# Reshaping a minibinder against an alpha-glycerophosphate oxidase domain

The target is a Pseudomonadota protein containing an alpha-glycerophosphate oxidase C-terminal domain, and the sequence used may represent just one domain of it. The site is a surface of helices and an adjoining loop.

Target sequence: MPGGDFPVDGYEREVERLGAKHAYLDAALARRLIRLYGTCAAELLGDAKKTEDLGRQFGAGLSEREVTWLREKEFAATADDVLWRRTKLGLRLDAKQADELAAWLAA

Starting minibinder, 72 residues: GRLKAILYEDGEEIAELYVDYEYYDEDSGTYSIIGTTENGFRFEVEDGILIISRDENSLIFPPSEYEIFLEN

A model of the two together, with the target as the first chain:
Amino acid sequence: MPGGDFPVDGYEREVERLGAKHAYLDAALARRLIRLYGTCAAELLGDAKKTEDLGRQFGAGLSEREVTWLREKEFAATADDVLWRRTKLGLRLDAKQADELAAWLAA
Amino acid sequence: GRLKAILYEDGEEIAELYVDYEYYDEDSGTYSIIGTTENGFRFEVEDGILIISRDENSLIFPPSEYEIFLEN
Repeated sequence: MPGGDFPVDGYEREVERLGAKHAYLDAALARRLIRLYGTCAAELLGDAKKTEDLGRQFGAGLSEREVTWLREKEFAATADDVLWRRTKLGLRLDAKQADELAAWLAA
Repeated sequence: GRLKAILYEDGEEIAELYVDYEYYDEDSGTYSIIGTTENGFRFEVEDGILIISRDENSLIFPPSEYEIFLEN
């Protein structure tokens, strides 16, 4: 898995490193980003310094920056690709939030 | 208390779900557990497999990826 295979203690260290660099992330989001993207999480976040730098928020910590990464780097074309196949955040977003993501992706 | 399910991915909790009821199938002699996700999708546990259904897709969780327990 790109950017994602570590020993258990390597996972916790990478979560801590990401959170130190991006202190605006809450702990759950930092853990999710490392779990899904491994060391590529830092590249995904880039030079962002605050939550607003990540662009539009779709809910459950899913940002425009993350959706753009998924679309461009992991070829997620639809809201289903993002919400169910790649992240499972479809278990968290309500219908309105999911529709807004789909509309954004179609624009 | 009520019955609650927790879903896991790679050892991390990714969702909490609530059991609505249990169903016993007398023909097969098995229990099914029926419930709803936080955002309204139906889930069912049958033969140890947790299935969350939506339109054209289902998510399937084997026994190692969920836990059901009584919450007080």

All structures and outcomes here were computed, and none was checked by experiment. Each trial mutated the baseline, meaning the best binder up to that point. Mutations were paired, so neither could be judged alone.

## Trial 1: E9Q + F41H

Binder Glu9 (strand 1) and Phe41 (strand 4) had no assignable contacts, since the starting design could not be placed reliably on the target. Changing them was predicted to weaken binding, and the baseline stayed. The variant's placement was also uncertain, leaving no structural explanation.

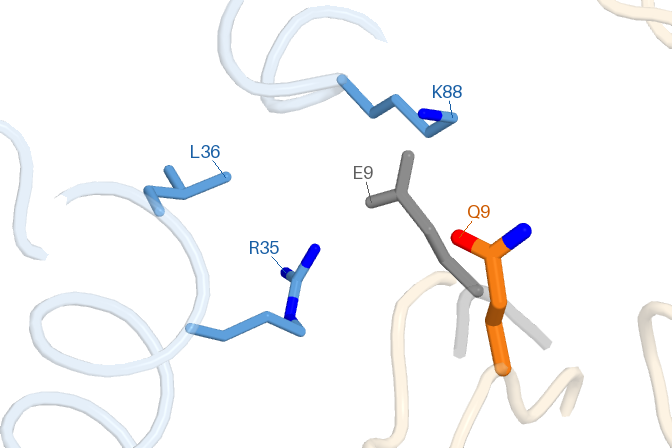
E9Q near target Arg35, Leu36 and Lys88, with the old side chain gray, the new one orange and target residues blue. The close-ups each come from a single predicted structure, whose polar contacts are dashed; a bond that most other predictions lack is treated as absent in the text.

## Trial 2: Y18P + T37D

Binder Tyr18 (strand 2) and Thr37 (strand 3) likewise had no known partners. The modelled interaction got stronger, and this variant became the baseline. It docked in a defined position, yet neither new residue touched the target consistently. Any benefit was probably indirect, perhaps through the binder's shape.

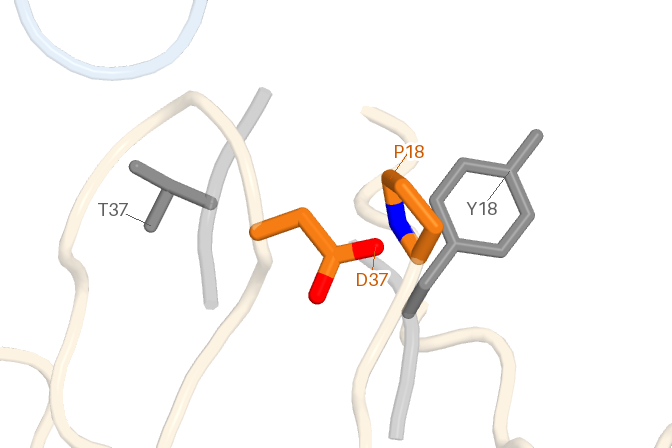
Y18P and T37D, with the old binder overlaid on the new pose and no target residue close enough to draw.

## Trial 3: E9A + E12P

Binder Glu9 formed salt bridges with target Arg35 and Lys88. Binder Glu12 (strand 2) paired with target Arg31 and lay against Arg35, though near the target's own Glu12. The mutations were computed to be strongly unfavorable and were discarded. The docking became unreliable, plausibly because both acids facing this basic patch were gone. Proline may also have distorted the strand.

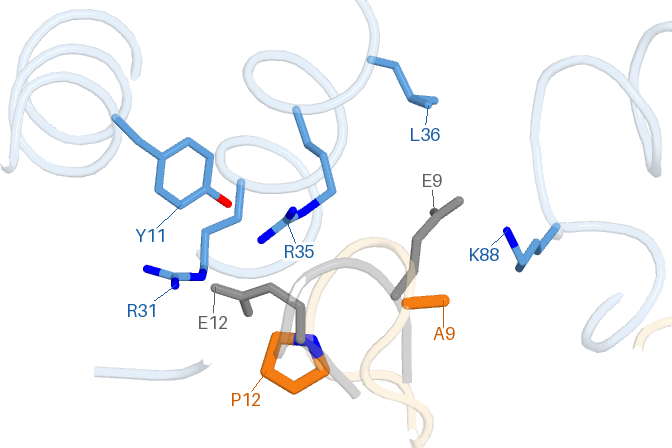
E9A and E12P beside target Tyr11, Arg31, Arg35 and Lys88.

## Trial 4: R54V + L59F

Binder Arg54 (strand 5) rested against target Trp84, while binder Leu59 (strand 6) nestled among target Trp84, Lys88 and Leu91. Replacing them was expected to reduce affinity sharply, so the baseline stood. No dependable pose emerged. Valine may have lacked arginine's reach, and phenylalanine may have fitted leucine's space poorly.

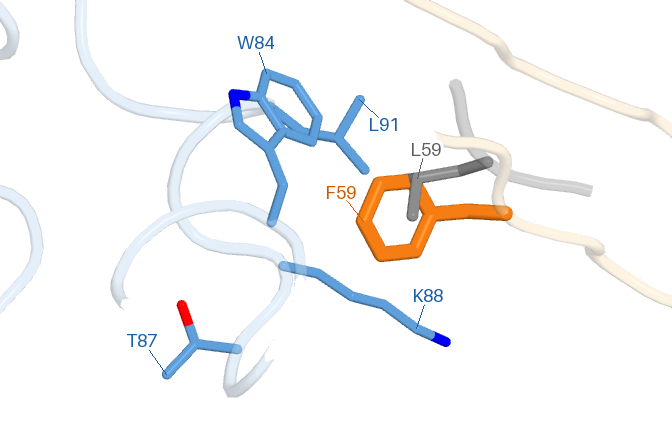
L59F among target Trp84, Thr87, Lys88 and Leu91.

## Trial 5: R54N + L59S

The same binder residues, both touching target Trp84, now became small and polar. Predicted binding weakened greatly, and the pair was dropped. The binder again had no clear placement, consistent with losing the hydrocarbon that covered target Trp84 and Leu91.

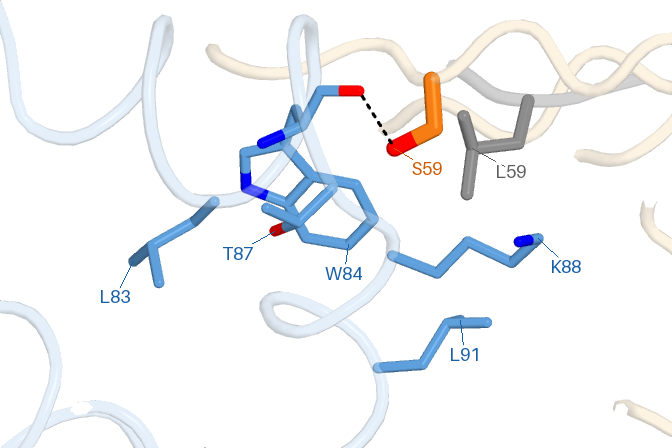
L59S among target Trp84, Lys88 and Leu91.

## Trial 6: N39Y + F41N

Binder Asn39, in a loop, made no lasting contact, and binder Phe41 lay against target Trp84 and Leu91. This pair was computed to be favorable and was carried forward.

Tyr39 spread across target Arg92, Leu93 and Asp94. Binder Asn41 touched target Leu91 and hydrogen-bonded to its backbone, while binder Arg54 gained a bond to the target's Leu93 backbone. Fuller engagement of the target loop probably outweighed the contacts lost by binder Leu7 and Asn57.

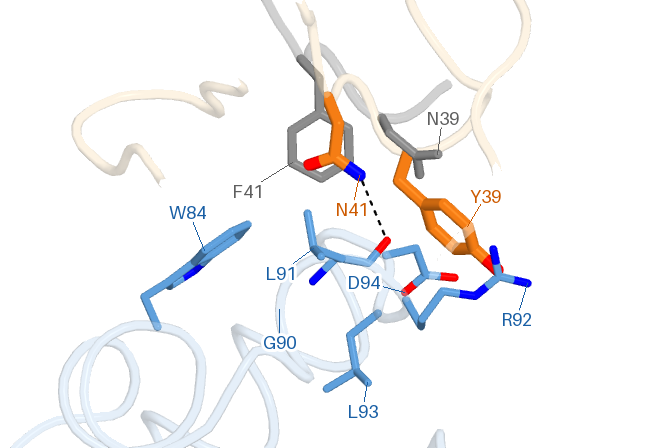
N39Y and F41N with target Trp84 and the stretch from Gly90 to Asp94.

## Trial 7: E9W + L59Y

Aromatic residues replaced binder Glu9, partner of target Arg35 and Lys88, and binder Leu59, neighbor of target Trp84, Lys88 and Leu91. The modelled interaction became much weaker, and neither was kept. The pose was unresolved. Tryptophan cannot form glutamate's salt bridges, and either ring may have crowded the interface.

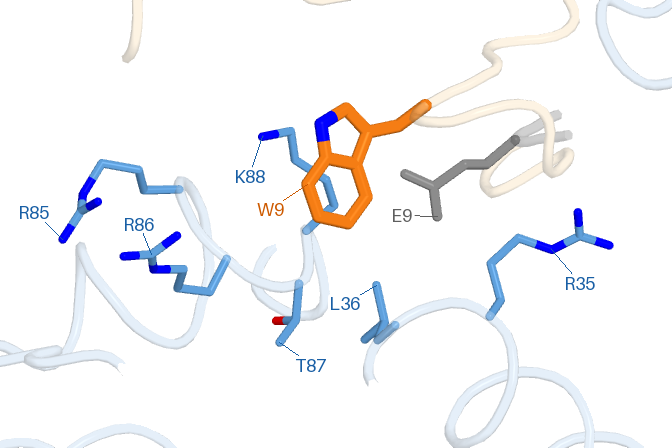
E9W near target Arg35, Leu36 and Lys88.

## Trial 8: L7I + N41A

Binder Leu7 (strand 1) grazed target Leu91, whose backbone was hydrogen-bonded to binder Asn41. The mutations were predicted to weaken binding substantially and were rejected. Ile7 still only brushed that leucine, while Ala41 made no consistent contact. Losing asparagine's hydrogen bond is a likely cause, although binder Tyr39 also slipped off target Arg92.

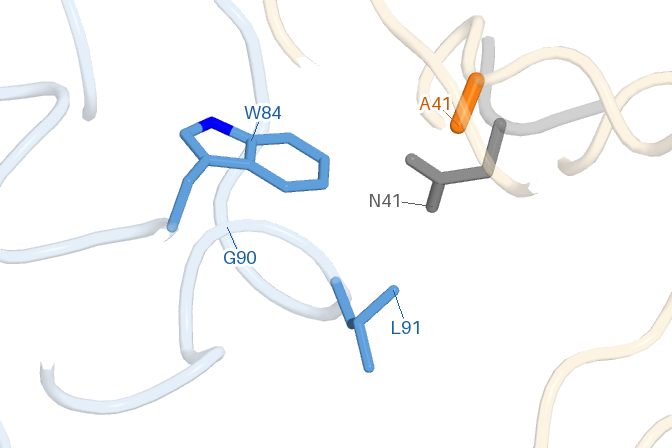
N41A near target Trp84, Gly90 and Leu91.

## Trial 9: E9R + L59F

Binder Glu9 still bridged target Arg35 and Lys88, and binder Leu59 still met target Trp84, Lys88 and Leu91. Expected affinity fell steeply, leaving the baseline unchanged. The variant could not be docked convincingly. Arg9 would bring positive charge to an already positive patch, though Phe59 had also appeared in an earlier unfavorable pair.

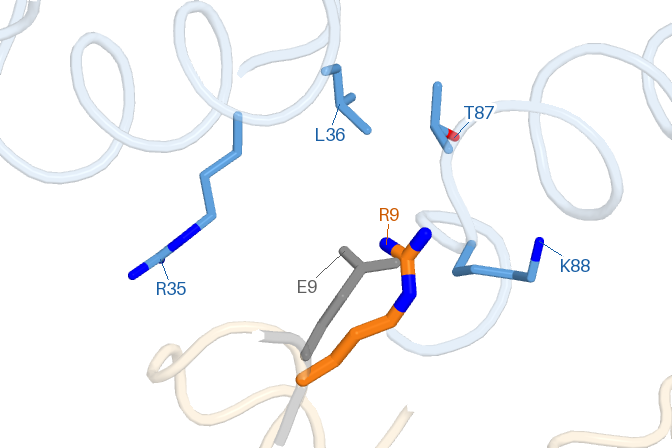
E9R facing target Arg35, Leu36 and Lys88.

## Trial 10: Y23K + E26K

Binder Tyr23 and Glu26, both on strand 2, had no persistent target contacts. Two lysines here were predicted to strengthen binding and joined the baseline.

Neither engaged the target. Elsewhere, binder Leu7 settled against target Leu91 and binder Glu12 against target Tyr11, while binder Asp10 and Asn41 lost some packing. The contacts do not explain how these mutations helped.

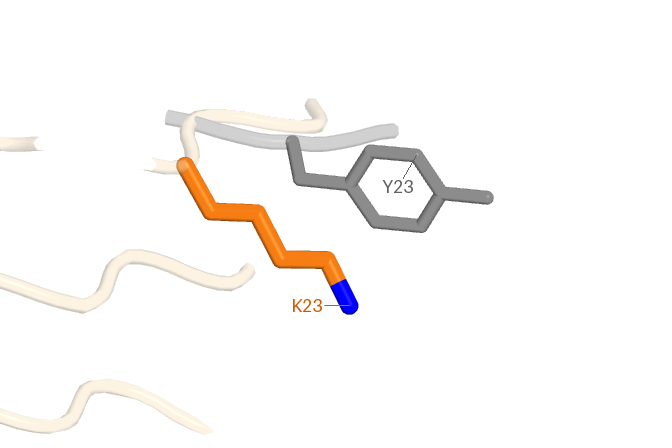
Y23K, with the old binder overlaid on the new pose and no target residue near enough to show.

## Trial 11: D25S + Y39N

Binder Asp25 (strand 2) lacked a regular partner, whereas binder Tyr39 covered target Arg92, Leu93 and Asp94. The changes were expected to enhance affinity and were retained.

Ser25 stayed out of contact. The restored Asn39 now hydrogen-bonded to the target's Leu91 backbone and touched Leu93 and Asp94, and binder Leu17 reached target Leu91. These gains may have compensated for the missing ring.

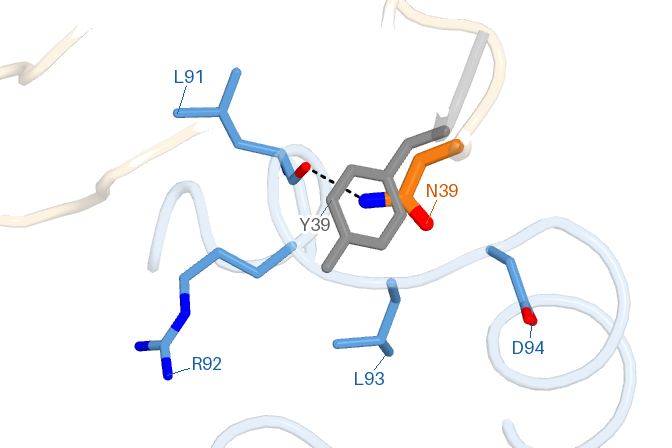
Y39N beside target Leu91, Arg92, Leu93 and Asp94.

## Trial 12: N39R + N57K

Binder Asn39 held the target's Leu91 backbone, and binder Asn57 (strand 6) hydrogen-bonded to target Asp80 while touching Trp84. Making both basic was computed to be highly unfavorable, and the asparagines stayed.

Arg39 bonded to the target's Arg92 backbone and Lys57 formed a salt bridge with target Asp80, but binder Leu7 lost its packing against target Leu91. Attractive new contacts were not enough, perhaps because long charged side chains are costly to immobilize and strip of water.

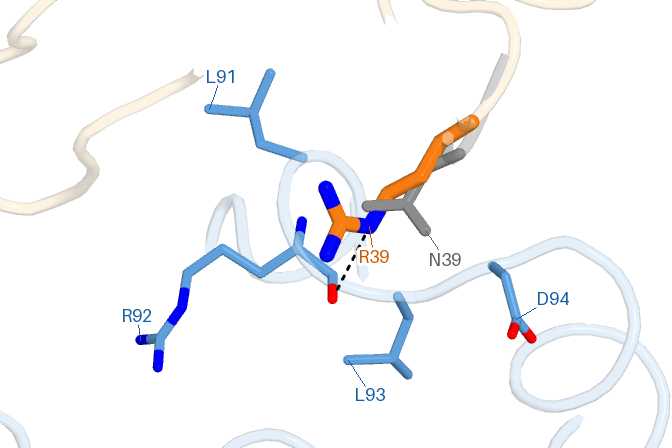
N39R beside target Leu91, Arg92, Leu93 and Asp94.

## Trial 13: D37S + N39Y

Binder Asp37 skimmed target Leu91, while binder Asn39 bonded to that residue's backbone and touched target Leu93 and Asp94. The modelled interaction strengthened, making this the new baseline.

Ser37 made no stable contact, and Tyr39 lay across target Leu91, Arg92 and Leu93. Binder Asn41 moved its hydrogen bond to the target's Gly90 backbone, which binder Arg54 released, and met target Trp84. Binder Glu12 gained a hydrogen bond to target Tyr11. Since swaps in both directions at position 39 had accompanied gains, its best residue probably depended on the surroundings.

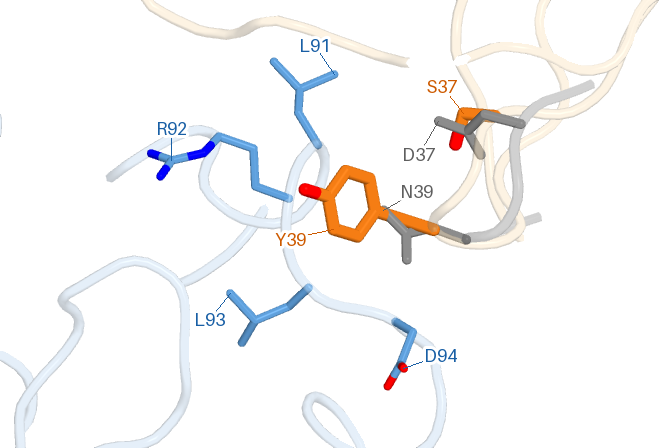
D37S and N39Y with target Leu91, Arg92, Leu93 and Asp94.

## Trial 14: Y39R + R54N

Binder Tyr39 covered target Leu91 through Leu93, and binder Arg54 lay on target Trp84 while bonding to the Leu93 backbone. Substituting them was predicted to weaken binding markedly, so both were left in place.

Arg39 engaged only target Arg92, and Asn54 scarcely reached target Trp84. Binder Asn41 lost its bond to target Gly90, and binder Phe61 left target Leu91. The grip on the loop appears to have loosened broadly.

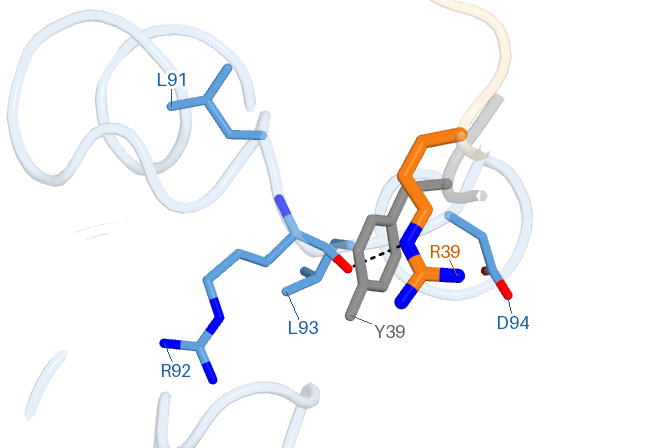
Y39R beside target Leu91, Arg92, Leu93 and Asp94.

## Trial 15: I14F + L59Y

Binder Ile14 (strand 2) leaned on target Arg35, and binder Leu59 sat against target Trp84, Lys88 and Leu91. Enlarging both was expected to reduce affinity considerably, and the variant was set aside.

Phe14 contacted target Lys88 and Leu91 instead. Tyr59 kept leucine's partners and added a bond to the target's Trp84 backbone. Binder Glu12 took over the salt bridge to target Arg35 from binder Glu9 but lost its bond to target Tyr11, and binder Leu7 lost target Leu91. The rings probably disturbed their neighbors' fit.

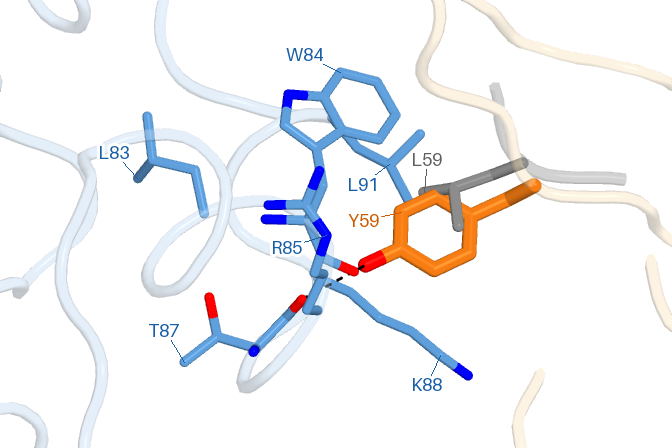
L59Y among target Trp84, Lys88 and Leu91.

## Trial 16: L17R + N41M

Binder Leu17 (strand 2) lightly touched target Leu91 and Arg92, while binder Asn41 contacted target Trp84 and bonded to the Gly90 backbone. The computed effect was very unfavorable, and the baseline held.

Arg17 bonded to the target's Leu91 backbone, and Met41 touched target Trp84 and Leu91 without a hydrogen bond. Binder Ala15 moved onto target Leu91 as binder Tyr39 and Phe61 left it. The longer side chains may have displaced better-fitting ones.

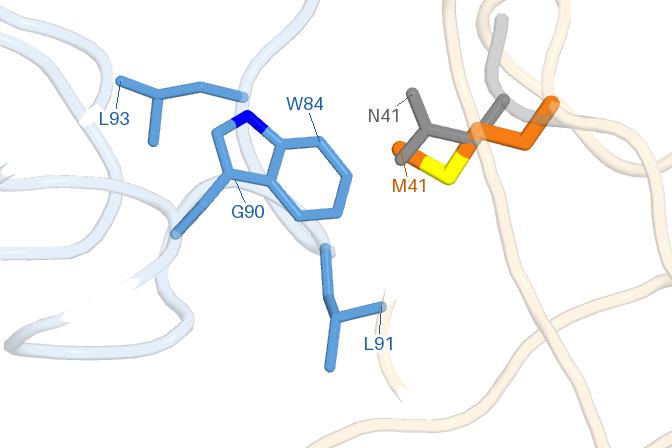
N41M near target Trp84, Gly90, Leu91 and Leu93.

## Trial 17: N41F + N57Y

Binder Asn41 and Asn57 both touched target Trp84, hydrogen-bonding to target Gly90 and Asp80 respectively. With rings in their place, the modelled interaction got far weaker, and the pair was abandoned. No trustworthy pose remained. Crowding and lost hydrogen bonds are plausible causes, but Phe41 had docked in an earlier baseline, so it cannot simply be blamed.

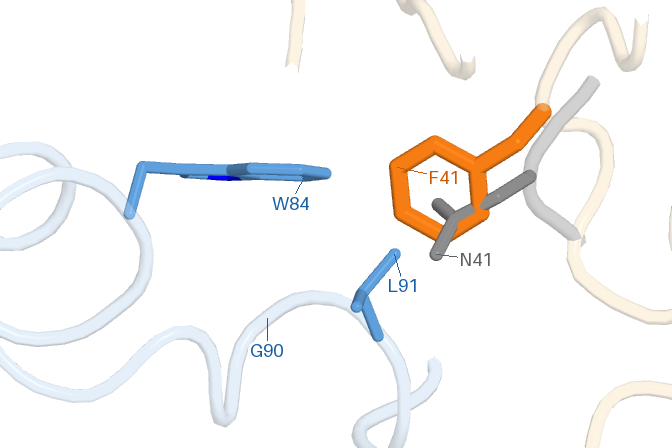
N41F near target Trp84, Gly90 and Leu91.

## Trial 18: E12R + R54V

Binder Glu12 paired with target Arg31, hydrogen-bonded to Tyr11 and touched Arg35. Binder Arg54 engaged target Trp84 and the Leu93 backbone. These mutations were predicted to weaken binding severely and were not adopted.

Arg12 still touched target Tyr11 but put a like charge near Arg31. Val54 kept contact with target Trp84 without the backbone bond, and binder Phe61 lost target Leu91. Repulsion and missing hydrogen bonds likely both contributed.

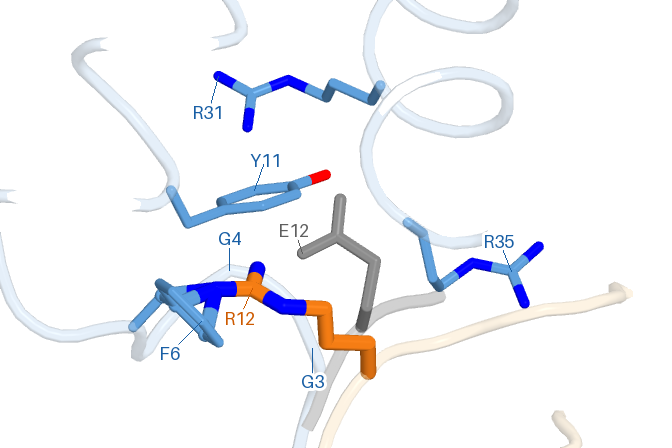
E12R near target Tyr11, Arg31 and Arg35.

## The resulting design

The best design came from trial 13 and differed from the start by Y18P + Y23K + D25S + E26K + T37S + N39Y + F41N. It was predicted to bind far more strongly than the starting design, with a well-defined interface.

Final sequence: GRLKAILYEDGEEIAELPVDYEKYSKDSGTYSIIGTSEYGNRFEVEDGILIISRDENSLIFPPSEYEIFLEN

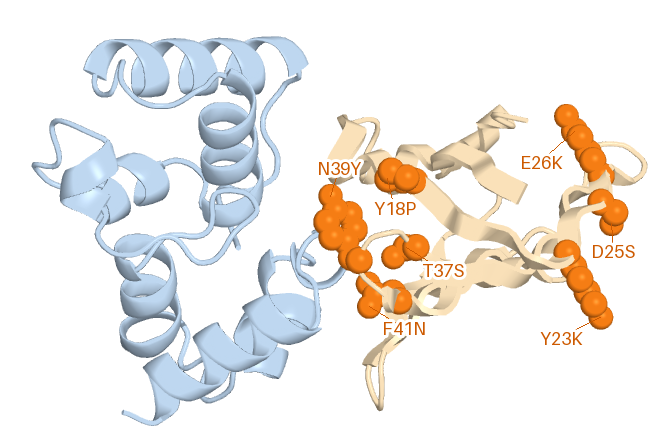
The final complex, with the target pale blue, the binder pale orange and side chains that differ from the start shown as orange spheres.

## What this target wants from a binder

The predictions favor a nonpolar core around target Trp84 and Leu91. Binder Leu7, Ile52, Leu59 and Phe61 surrounded the target leucine, with Leu59 also meeting the tryptophan. Every pair that made position 59 aromatic or small and polar fared much worse.

Around that core, they favor hydrogen bonding from compact asparagines at binder positions 41 and 57, to the target's Gly90 backbone and Asp80. At binder position 54 they favor a long arginine, reaching from target Trp84 to the Leu93 backbone. Binder position 39 accommodated tyrosine or asparagine against the target loop, whereas both pairs containing arginine there were unfavorable.

Opposite target Arg31, Arg35 and Lys88, the predictions favor glutamates at binder positions 9 and 12, with binder Ile14 alongside. They argue against removing or reversing those charges, and against adding bulk that gains a contact while dislodging its neighbors.